The binder covers a largely helical surface of an XkdX family protein from Clostridia, where tryptophan, tyrosine, valine and methionine side chains lie among lysines and an arginine. The site therefore offers both nonpolar surface and positive charge.

Target sequence: MAKAKEVTEAVDTSAEETIQEEVQHSDWFYKVKDYYDTKRWNLVMVKNAVKKDKITEEEYEEITGRKYKA

The binder is a nanobody (VHH), with this starting sequence: QVQLVESGGALVQPGGSLRLSCAASGFTFRDAYMRWYRQAPGKEREWVAGIMPGGGHTSYEDSVEGRFTISRDDARNTVYLQMNSLKPEDTAVYYCAADDFSKPPEESEYWGQGTQVTVSS

Backbone model:
């Protein structure tokens, strides 16, 4: 049996006047996020997706919660 | 035409070892994230191990870490799974899978047909 996913803490979100802008993510964003959240990819693997131009540096930070460093 | 062909599955005793191979064709293997999955009877398919393009980074499901080793040979377009210290709970059909990073994500995933591994006295 695979390890149960750890339940993440609820993220406190501040809804400001910017909520009307459409959020656009790279094509690979959701698949990379799924791999990271399910522990199939580690940080270096997500960084590789940035190096291959599949996600942006900002998306790396959104997925991992860490600052991107090349 | 993309193909992933697994081989090396066998009947082995507990404590034994096997090496699975997965020969790939029809896509840019060196740019692909290669993976092994397994499916035991009556269970959902589960991820076992993965290896990034270039071979420098690997990851493993907790129950196999330390016993299984994923590797790749880009010159032969082949990914391997070395399985040591096999246990009856490792009995499953083992599948090779790929994510071809050169494709859009909805067209990137390929699967093999599987090879049977049975660990039994």
């Amino acid at each position: 049996m695979a390890k149960a996913k750890e339940v993440t803490e609820a993220v406190d979100t501040s809804a400001e006047e910017t909520i009307q802008e459409e959020v656009q993510h790279s094509d690979w964003f959701y698949k990379v996020k799924d791999y990271y959240d399910t522990k199939r990819w580690n940080l270096v693997m997500v960084k590789n997706a940035v190096k291959k131009d599949k996600i942006t540096e900002e998306e790396y930070e959104e997925i991992t919660g860490r600052k991107y460093k090349a | 035409q993309v193909q992933l062909v697994e081989s090396g599955g066998a009947l082995v005793q507990p404590g034994g070892s096997l090496r699975l191979s997965c020969a790939a064709s029809g896509f840019t293997f060196r740019d692909a994230y290669m993976r092994w999955y397994r499916q035991a009877p009556g269970k959902e398919r589960e991820w076992v191990a993965g290896i990034m393009p270039g071979g420098g980074h690997t990851s493993y499901e907790d129950s196999v870490e330390g016993r299984f080793t994923i590797s790749r040979d880009d010159a032969r377009n082949t990914v391997y799974l070395q399985m040591n210290s096999l246990k009856p709970e490792d009995t499953a059909v083992y599948y090779c899978a790929a994510d071809d990073f050169s494709k859009p994500p909805e067209e990137s995933e390929y699967w093999g047909q599987g090879t049977q591994v049975t660990v039994s006295s």

Residues are numbered sequentially along each chain, not by an antibody scheme. Nothing here is measured in the lab: the structures are predicted, and each effect is judged from the computed interface.

At the start, the binder's CDR3 lies over target Trp28 and Lys31, while CDR1 meets target Tyr35 and Trp41. CDR2 covers the target from Arg40 to Asn48, and framework residues Tyr37 and Trp47 also reach target Arg40. Each trial makes one replacement in the best design so far, called the reference, and is compared with it.

## Trial 1: Ser108 to Thr

Replacing Ser108 in the binder's CDR3 with Thr lowers predicted affinity. The serine rests against target Trp28 and hydrogen-bonds to target Lys31. Threonine keeps the hydroxyl but adds a methyl group, for which there may be little room. The variant cannot be placed reliably on the target, so this explanation, like others for such variants, is inferred from the old contacts.

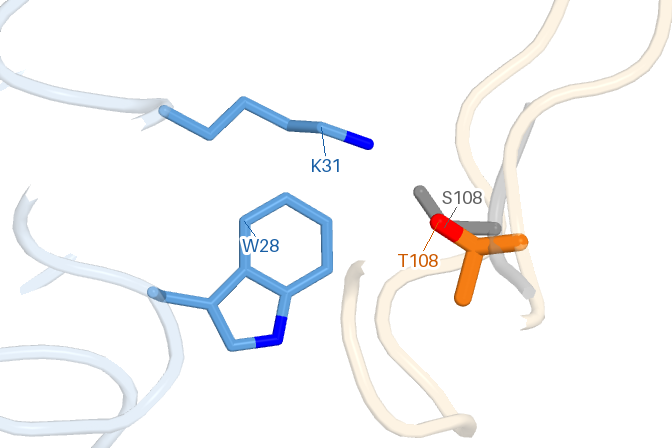
Binder Ser108 (gray) to Thr (orange), with target Trp28 and Lys31 in blue. Only one of the repeated predictions is pictured each time, with dashes for its possible hydrogen bonds; the description keeps to bonds found in a majority of the models.

## Trial 2: Ser59 to Gln

Predicted affinity is higher when Ser59 in CDR2 becomes Gln. The serine hydrogen-bonds to the backbone of target Arg40. Glutamine bonds instead to the backbone of target Lys39 and lies against target Arg40 and Met45. Its extra length probably helps by covering more surface while still supplying a polar partner for the backbone. Gln59 is carried forward in the new reference.

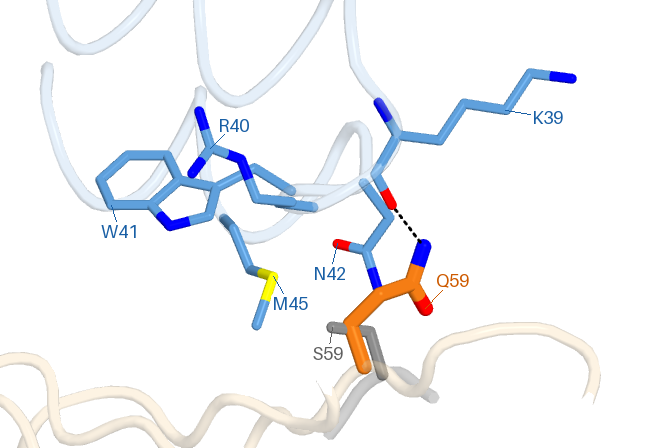
Binder Ser59 to Gln, with target Lys39, Arg40, Trp41, Asn42 and Met45.

## Trial 3: Phe101 to Pro

Phe101 to Pro, in CDR3, gives far lower predicted affinity. In the reference, the phenylalanine contacts target Trp28 and Trp41, and its backbone hydrogen-bonds to target Lys54. The variant has no dependable modelled complex. Proline removes the aromatic ring and restricts the backbone, so it could disrupt both kinds of contact.

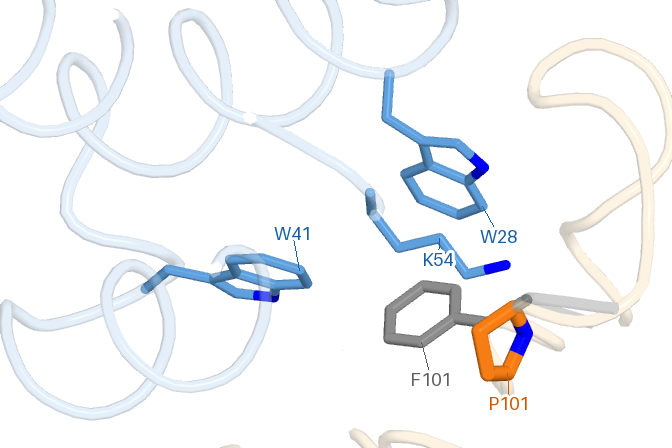
Binder Phe101 to Pro, with target Trp28, Trp41 and Lys54.

## Trial 4: Met52 to Ser

With Ser in place of Met52 in CDR2, predicted affinity is lower. The methionine lies across target Trp41, Met45 and Asn48. How the variant would sit is uncertain, but a short, polar serine is unlikely to cover this mostly nonpolar patch as well.

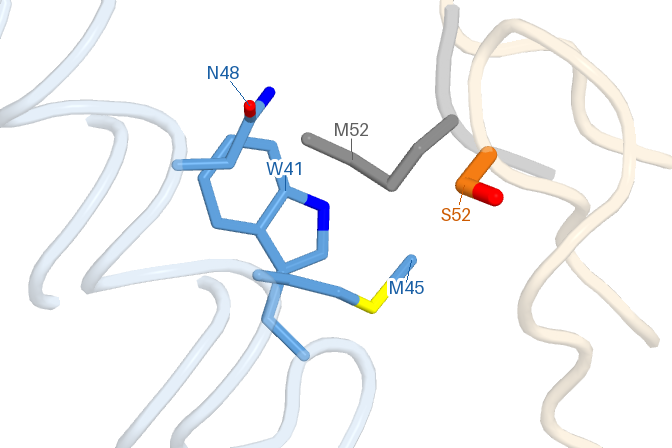
Binder Met52 to Ser, with target Trp41, Met45 and Asn48.

## Trial 5: Pro104 to Leu

Changing Pro104 to Leu in CDR3 makes predicted affinity much lower. The proline only grazes target Trp28, and the variant's placement is unreliable, so direct contacts do not explain the loss. Proline's ring limits backbone rotation, and here it may hold the loop in the shape its neighbours need.

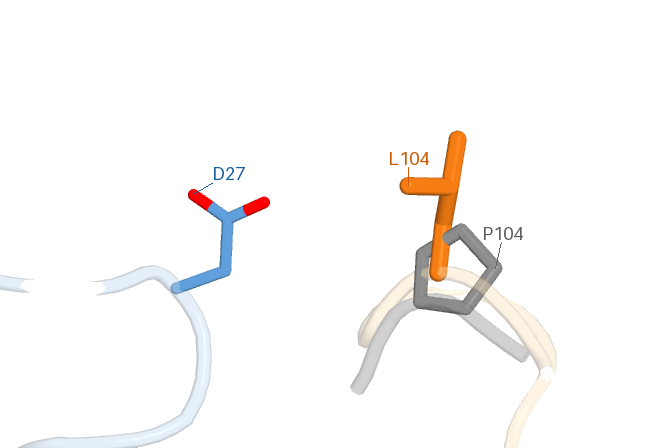
Binder Pro104 to Leu, superimposed on the reference pose, with target Asp27.

## Trial 6: Asp99 to Leu

The CDR3 replacement Asp99 to Leu lowers predicted affinity. The aspartate touches target Trp28, forms a salt bridge with target Lys31 and hydrogen-bonds to target Tyr35. Leucine nestles against target Trp28, Tyr35 and Trp41 but can make neither polar bond.

The rest of the interface adjusts. Binder Gln59 and Glu109 gain hydrogen bonds to target Asn42 and Tyr35 respectively, and binder Phe101 settles against target Lys54. Meanwhile, binder Met52 loses its contact with target Trp41, and binder Gln59 no longer lies against target Arg40. The gains apparently do not make up for these losses and the missing charge pair.

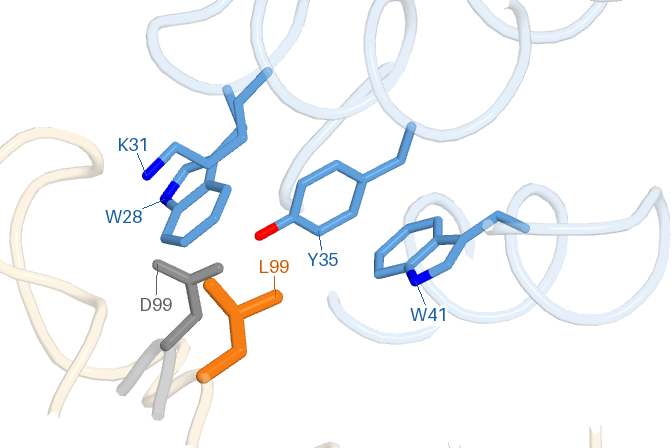
Binder Asp99 to Leu, with target Trp28, Lys31, Tyr35 and Trp41.

## Trial 7: Pro105 to His

Predicted affinity is far lower after Pro105 in CDR3 is changed to His. The proline sits against target Asp27 and Trp28, and its backbone hydrogen-bonds to target Lys31. No trustworthy arrangement emerges for the variant. Histidine is larger and leaves the backbone freer, which may spoil both the close fit and the alignment of that bond.

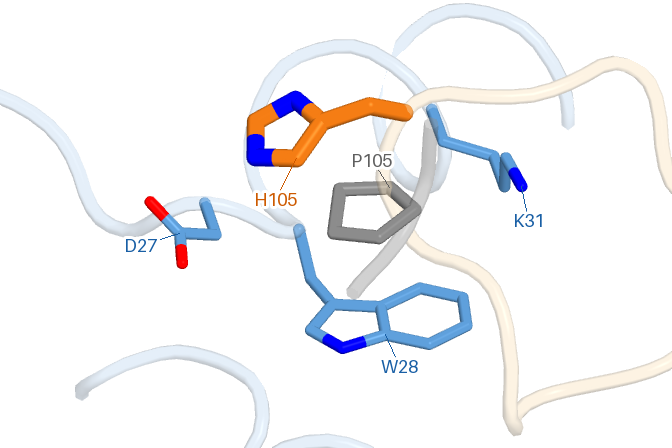
Binder Pro105 to His, with target Asp27, Trp28 and Lys31.

## Trial 8: Asp99 to Lys

Asp99 to Lys, in CDR3, leaves predicted affinity far lower. The replacement removes the carboxylate that pairs with target Lys31 and bonds to target Tyr35, and it puts a positive charge in its place. The new contacts cannot be established, but repulsion from Lys31 would explain why reversing the charge costs more than removing it with leucine.

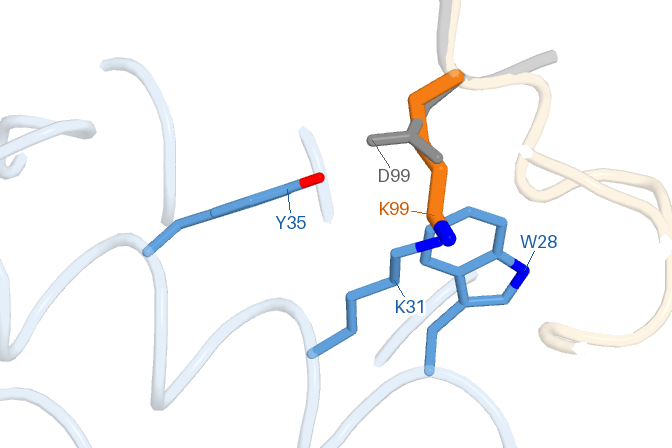
Binder Asp99 to Lys, superimposed on the reference pose, with target Trp28, Lys31 and Tyr35.

## Trial 9: Pro104 to Met

When Met replaces Pro104 in CDR3, predicted affinity is lower. There is only a faint contact with target Trp28 to lose, and the variant's position is in doubt. Unbranched methionine may be easier to accommodate than leucine, which costs more. Both results fit a role for the proline in shaping the loop.

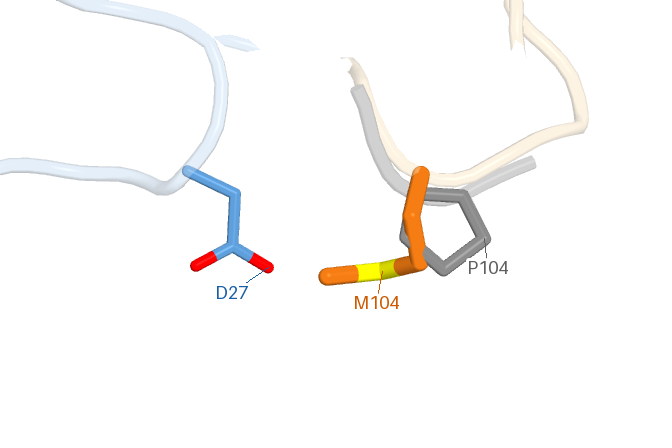
Binder Pro104 to Met, with target Asp27.

## Trial 10: Pro105 to Trp

Putting Trp in place of Pro105 in CDR3 sharply lowers predicted affinity. An indole ring could in principle stack with target Trp28, but no convincing complex is predicted. The compact proline probably fits against target Asp27 and Trp28 in a way that so large a side chain cannot.

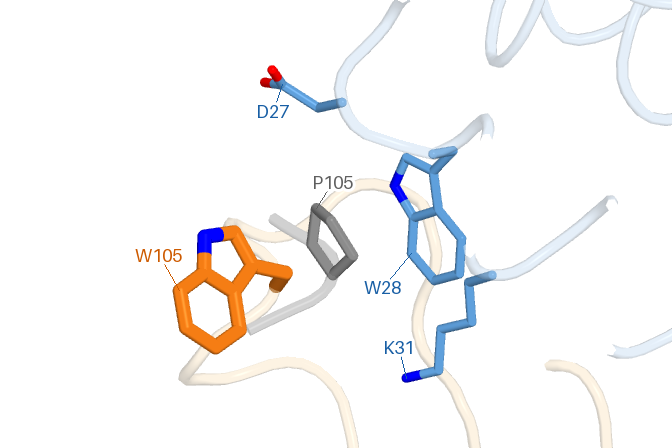
Binder Pro105 to Trp, superimposed on the reference pose, with target Asp27, Trp28 and Lys31.

## Trial 11: Pro105 to Tyr

Pro105 to Tyr, at the same CDR3 position, gives much lower predicted affinity. The variant's binding geometry is unresolved, with no clear substitute for the proline's contacts with target Asp27, Trp28 and Lys31. Histidine, tryptophan and tyrosine all add bulk as well as freeing the backbone, so these trials cannot separate the two possible causes.

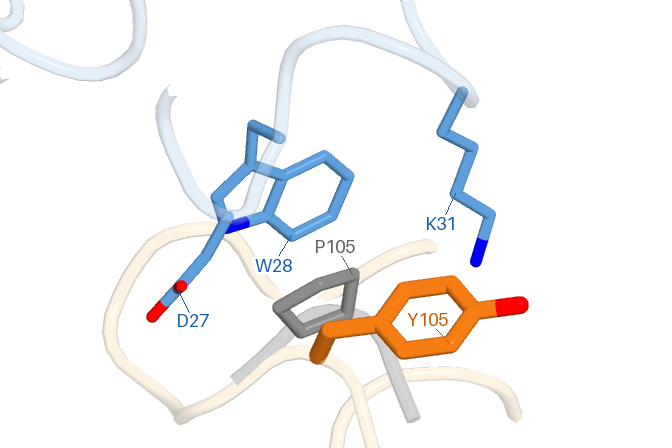
Binder Pro105 to Tyr, superimposed on the reference pose, with target Asp27, Trp28 and Lys31.

## Trial 12: Pro53 to Ala

Replacing Pro53 in CDR2 with Ala lowers predicted affinity. Neither residue makes a consistent contact with the target. Elsewhere, binder Tyr33 loses the hydrogen bond it makes to target Trp41 in the reference, while binder Asp99 and Phe101 gain packing against target Tyr35 and Lys54 respectively. The effect seems indirect, perhaps a change in CDR2 shape that is passed on to neighbouring CDR1.

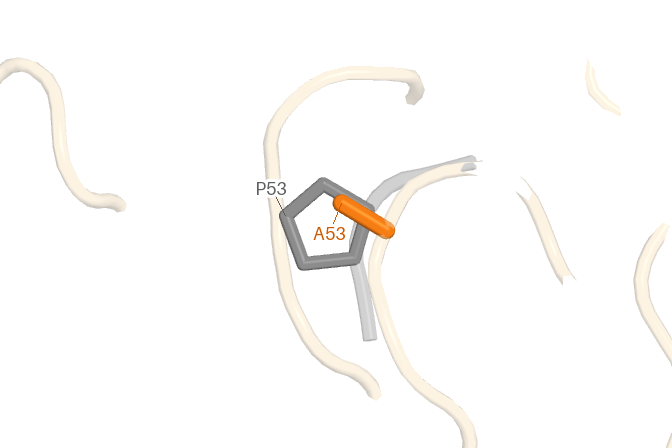
Binder Pro53 to Ala, with no target residue near enough to be drawn.

## Trial 13: Glu109 to Arg

Predicted affinity is far lower with Glu109 in CDR3 changed to Arg. The glutamate forms a salt bridge with target Lys31, and the variant finds no well-defined position on the target. Arginine probably turns attraction into repulsion, as lysine seems to do at binder position 99.

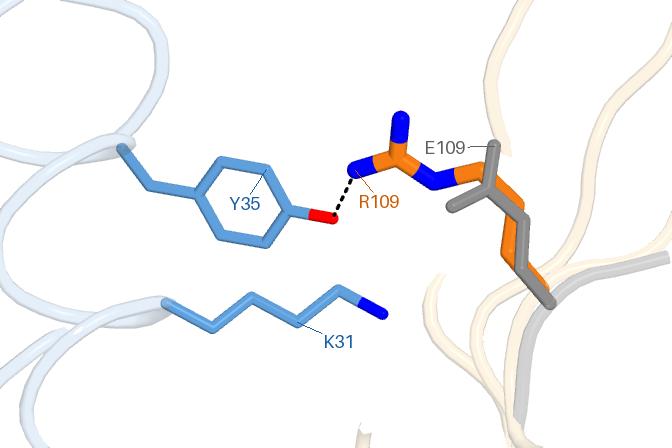
Binder Glu109 to Arg, with target Lys31 and Tyr35.

## Trial 14: Ser108 to Phe

The CDR3 replacement Ser108 to Phe greatly lowers predicted affinity. Phenylalanine has no hydroxyl to bond with target Lys31, and it needs much more room than the serine beside target Trp28. Its own contacts are uncertain, but together with the milder loss for threonine, the result suggests a tight space suited to a small polar residue.

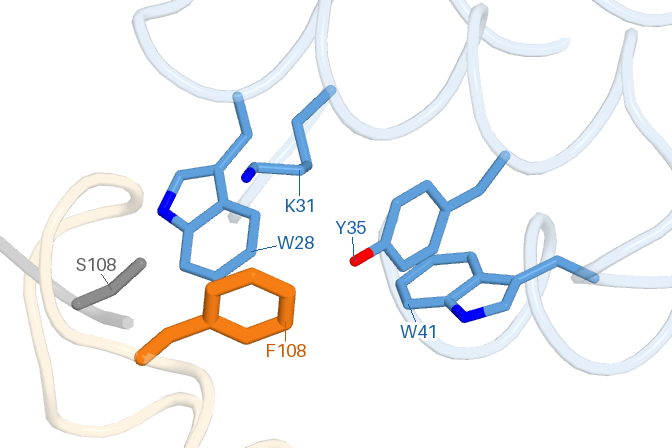
Binder Ser108 to Phe, with target Trp28, Lys31, Tyr35 and Trp41.

## Trial 15: Tyr33 to Arg

Changing Tyr33 to Arg in CDR1 makes predicted affinity far lower. The tyrosine leans against target Tyr35 and Trp41 and hydrogen-bonds to the latter. The variant's complex is too uncertain to interpret. Arginine probably matches these aromatic neighbours poorly, and it brings positive charge to an already basic site.

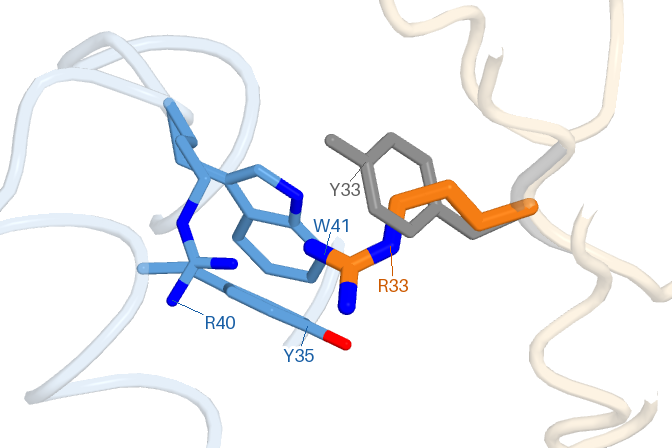
Binder Tyr33 to Arg, superimposed on the reference pose, with target Tyr35, Arg40 and Trp41.

## Trial 16: His57 to Met

With Met in place of His57 in CDR2, predicted affinity is higher. The histidine contacts target Val44 and Met45. Methionine keeps both contacts and extends to target Asn48, which binder Met52 no longer touches. A flexible nonpolar chain probably follows this helical surface better than a rigid, polar ring does. The reference now carries Met57 along with Gln59.

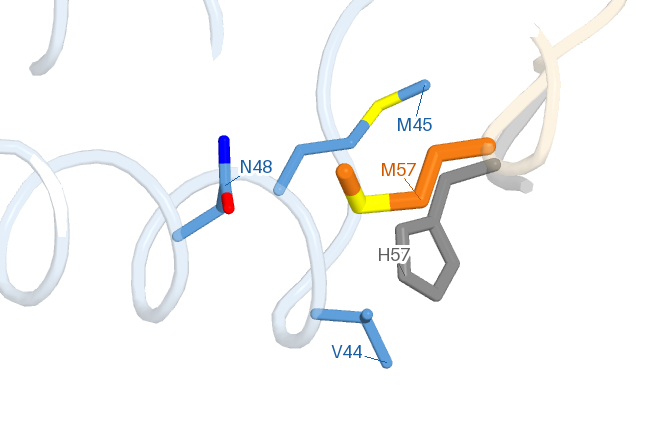
Binder His57 to Met, with target Val44, Met45 and Asn48.

## Trial 17: Glu109 to Asp

Glu109 to Asp, in CDR3, gives higher predicted affinity. In the current reference the glutamate only brushes target Lys31, although it forms a salt bridge in earlier designs. Aspartate makes that salt bridge again. It carries the same charge on a shorter chain, which may hold the carboxylate in a better position. Asp109 joins Met57 and Gln59 in the reference.

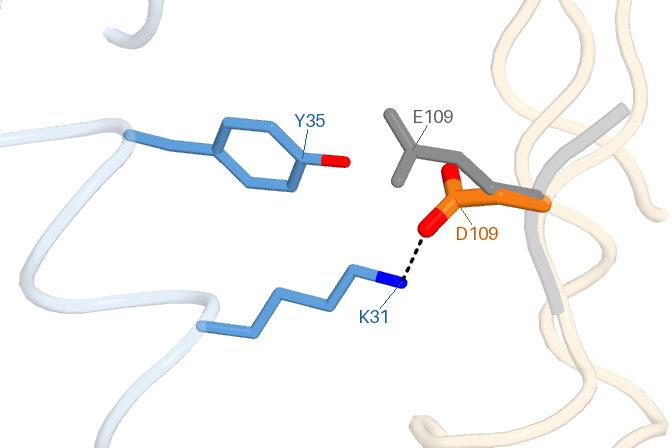
Binder Glu109 to Asp, with target Lys31 and Tyr35.

## Trial 18: Arg35 to Trp

Replacing Arg35 in the binder's CDR1 with Trp lowers predicted affinity. The arginine has only marginal contact with target Tyr35, whereas tryptophan presses against target Tyr35, Arg40 and Trp41.

Binder Tyr33, however, loses its packing with target Tyr35 and its hydrogen bond to target Trp41. It now lies against target Met45 and hydrogen-bonds to that residue's backbone and to target Asn48. Binder Met52 also loses contact with target Trp41. The large ring appears to gain its contacts by displacing neighbours from more useful ones.

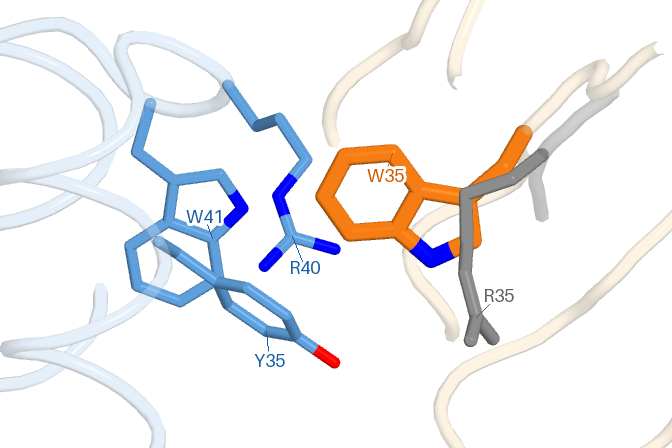
Binder Arg35 to Trp, with target Tyr35, Arg40 and Trp41.

## Trial 19: Met52 to Val

When Met52 in CDR2 becomes Val, predicted affinity is far lower. The methionine contacts target Trp41 and Met45 in the reference, and the variant cannot be positioned with any certainty. Valine is nonpolar, yet costs more than serine does in an earlier reference, so hydrophobicity alone seems insufficient. Both lack methionine's reach, and valine's branch next to the backbone may also crowd the loop.

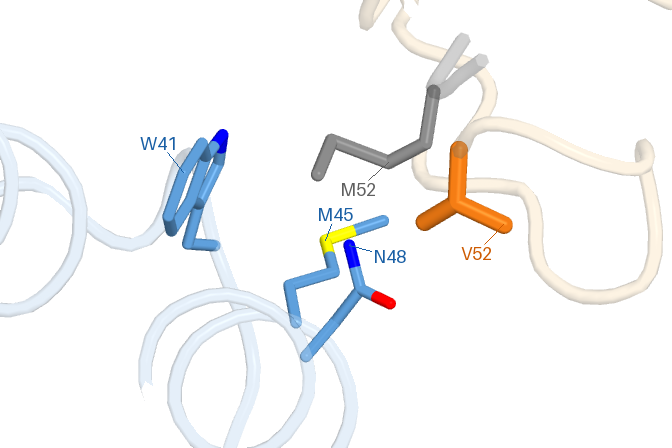
Binder Met52 to Val, with target Trp41, Met45 and Asn48.

## The final design

The best design overall is the reference from trial 17, which combines Ser59 to Gln, His57 to Met and Glu109 to Asp. Its predicted affinity is far higher than that of the start, and its interface is modelled with confidence.

Final sequence: QVQLVESGGALVQPGGSLRLSCAASGFTFRDAYMRWYRQAPGKEREWVAGIMPGGGMTQYEDSVEGRFTISRDDARNTVYLQMNSLKPEDTAVYYCAADDFSKPPEESDYWGQGTQVTVSS

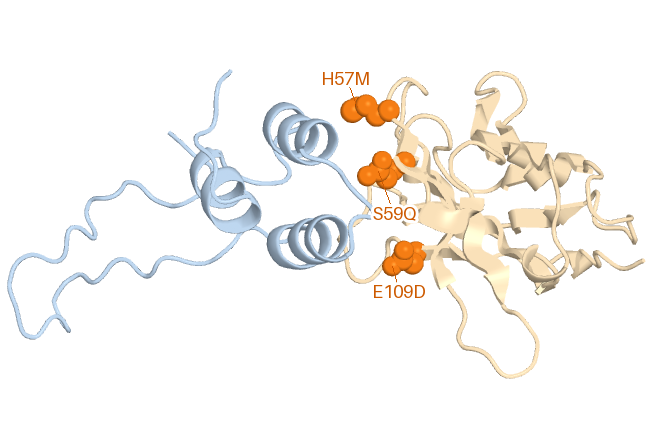
The final complex, with the target in pale blue, the binder in pale orange and the side chains that differ from the start as orange spheres.

## What this target wants from a binder

Around target Lys31, the predictions favor short acidic and polar side chains. Binder Asp99 and Asp109 form salt bridges with it, and Ser108 adds a hydrogen bond. Positive charge at 99 or 109, leucine at 99 and extra bulk at 108 are best avoided.

Against target Trp28, Tyr35 and Trp41, they favor the aromatic rings of binder Tyr33 and Phe101, with compact Pro105 beside target Asp27 and Trp28. Adding aromatic rings at binder positions 35, 105 or 108 lowers predicted affinity. Binder Pro53 and Pro104 are worth keeping despite having little or no target contact, probably because they shape their loops.

Along the target from Lys39 to Asn48, the predictions favor long, flexible CDR2 side chains: nonpolar methionines at 52 and 57, and a glutamine at 59 that can bond to the target backbone. Shorter residues at these positions fare worse. Binder Tyr37 and Trp47 complete the modelled interface at target Arg40, though no trial tests them.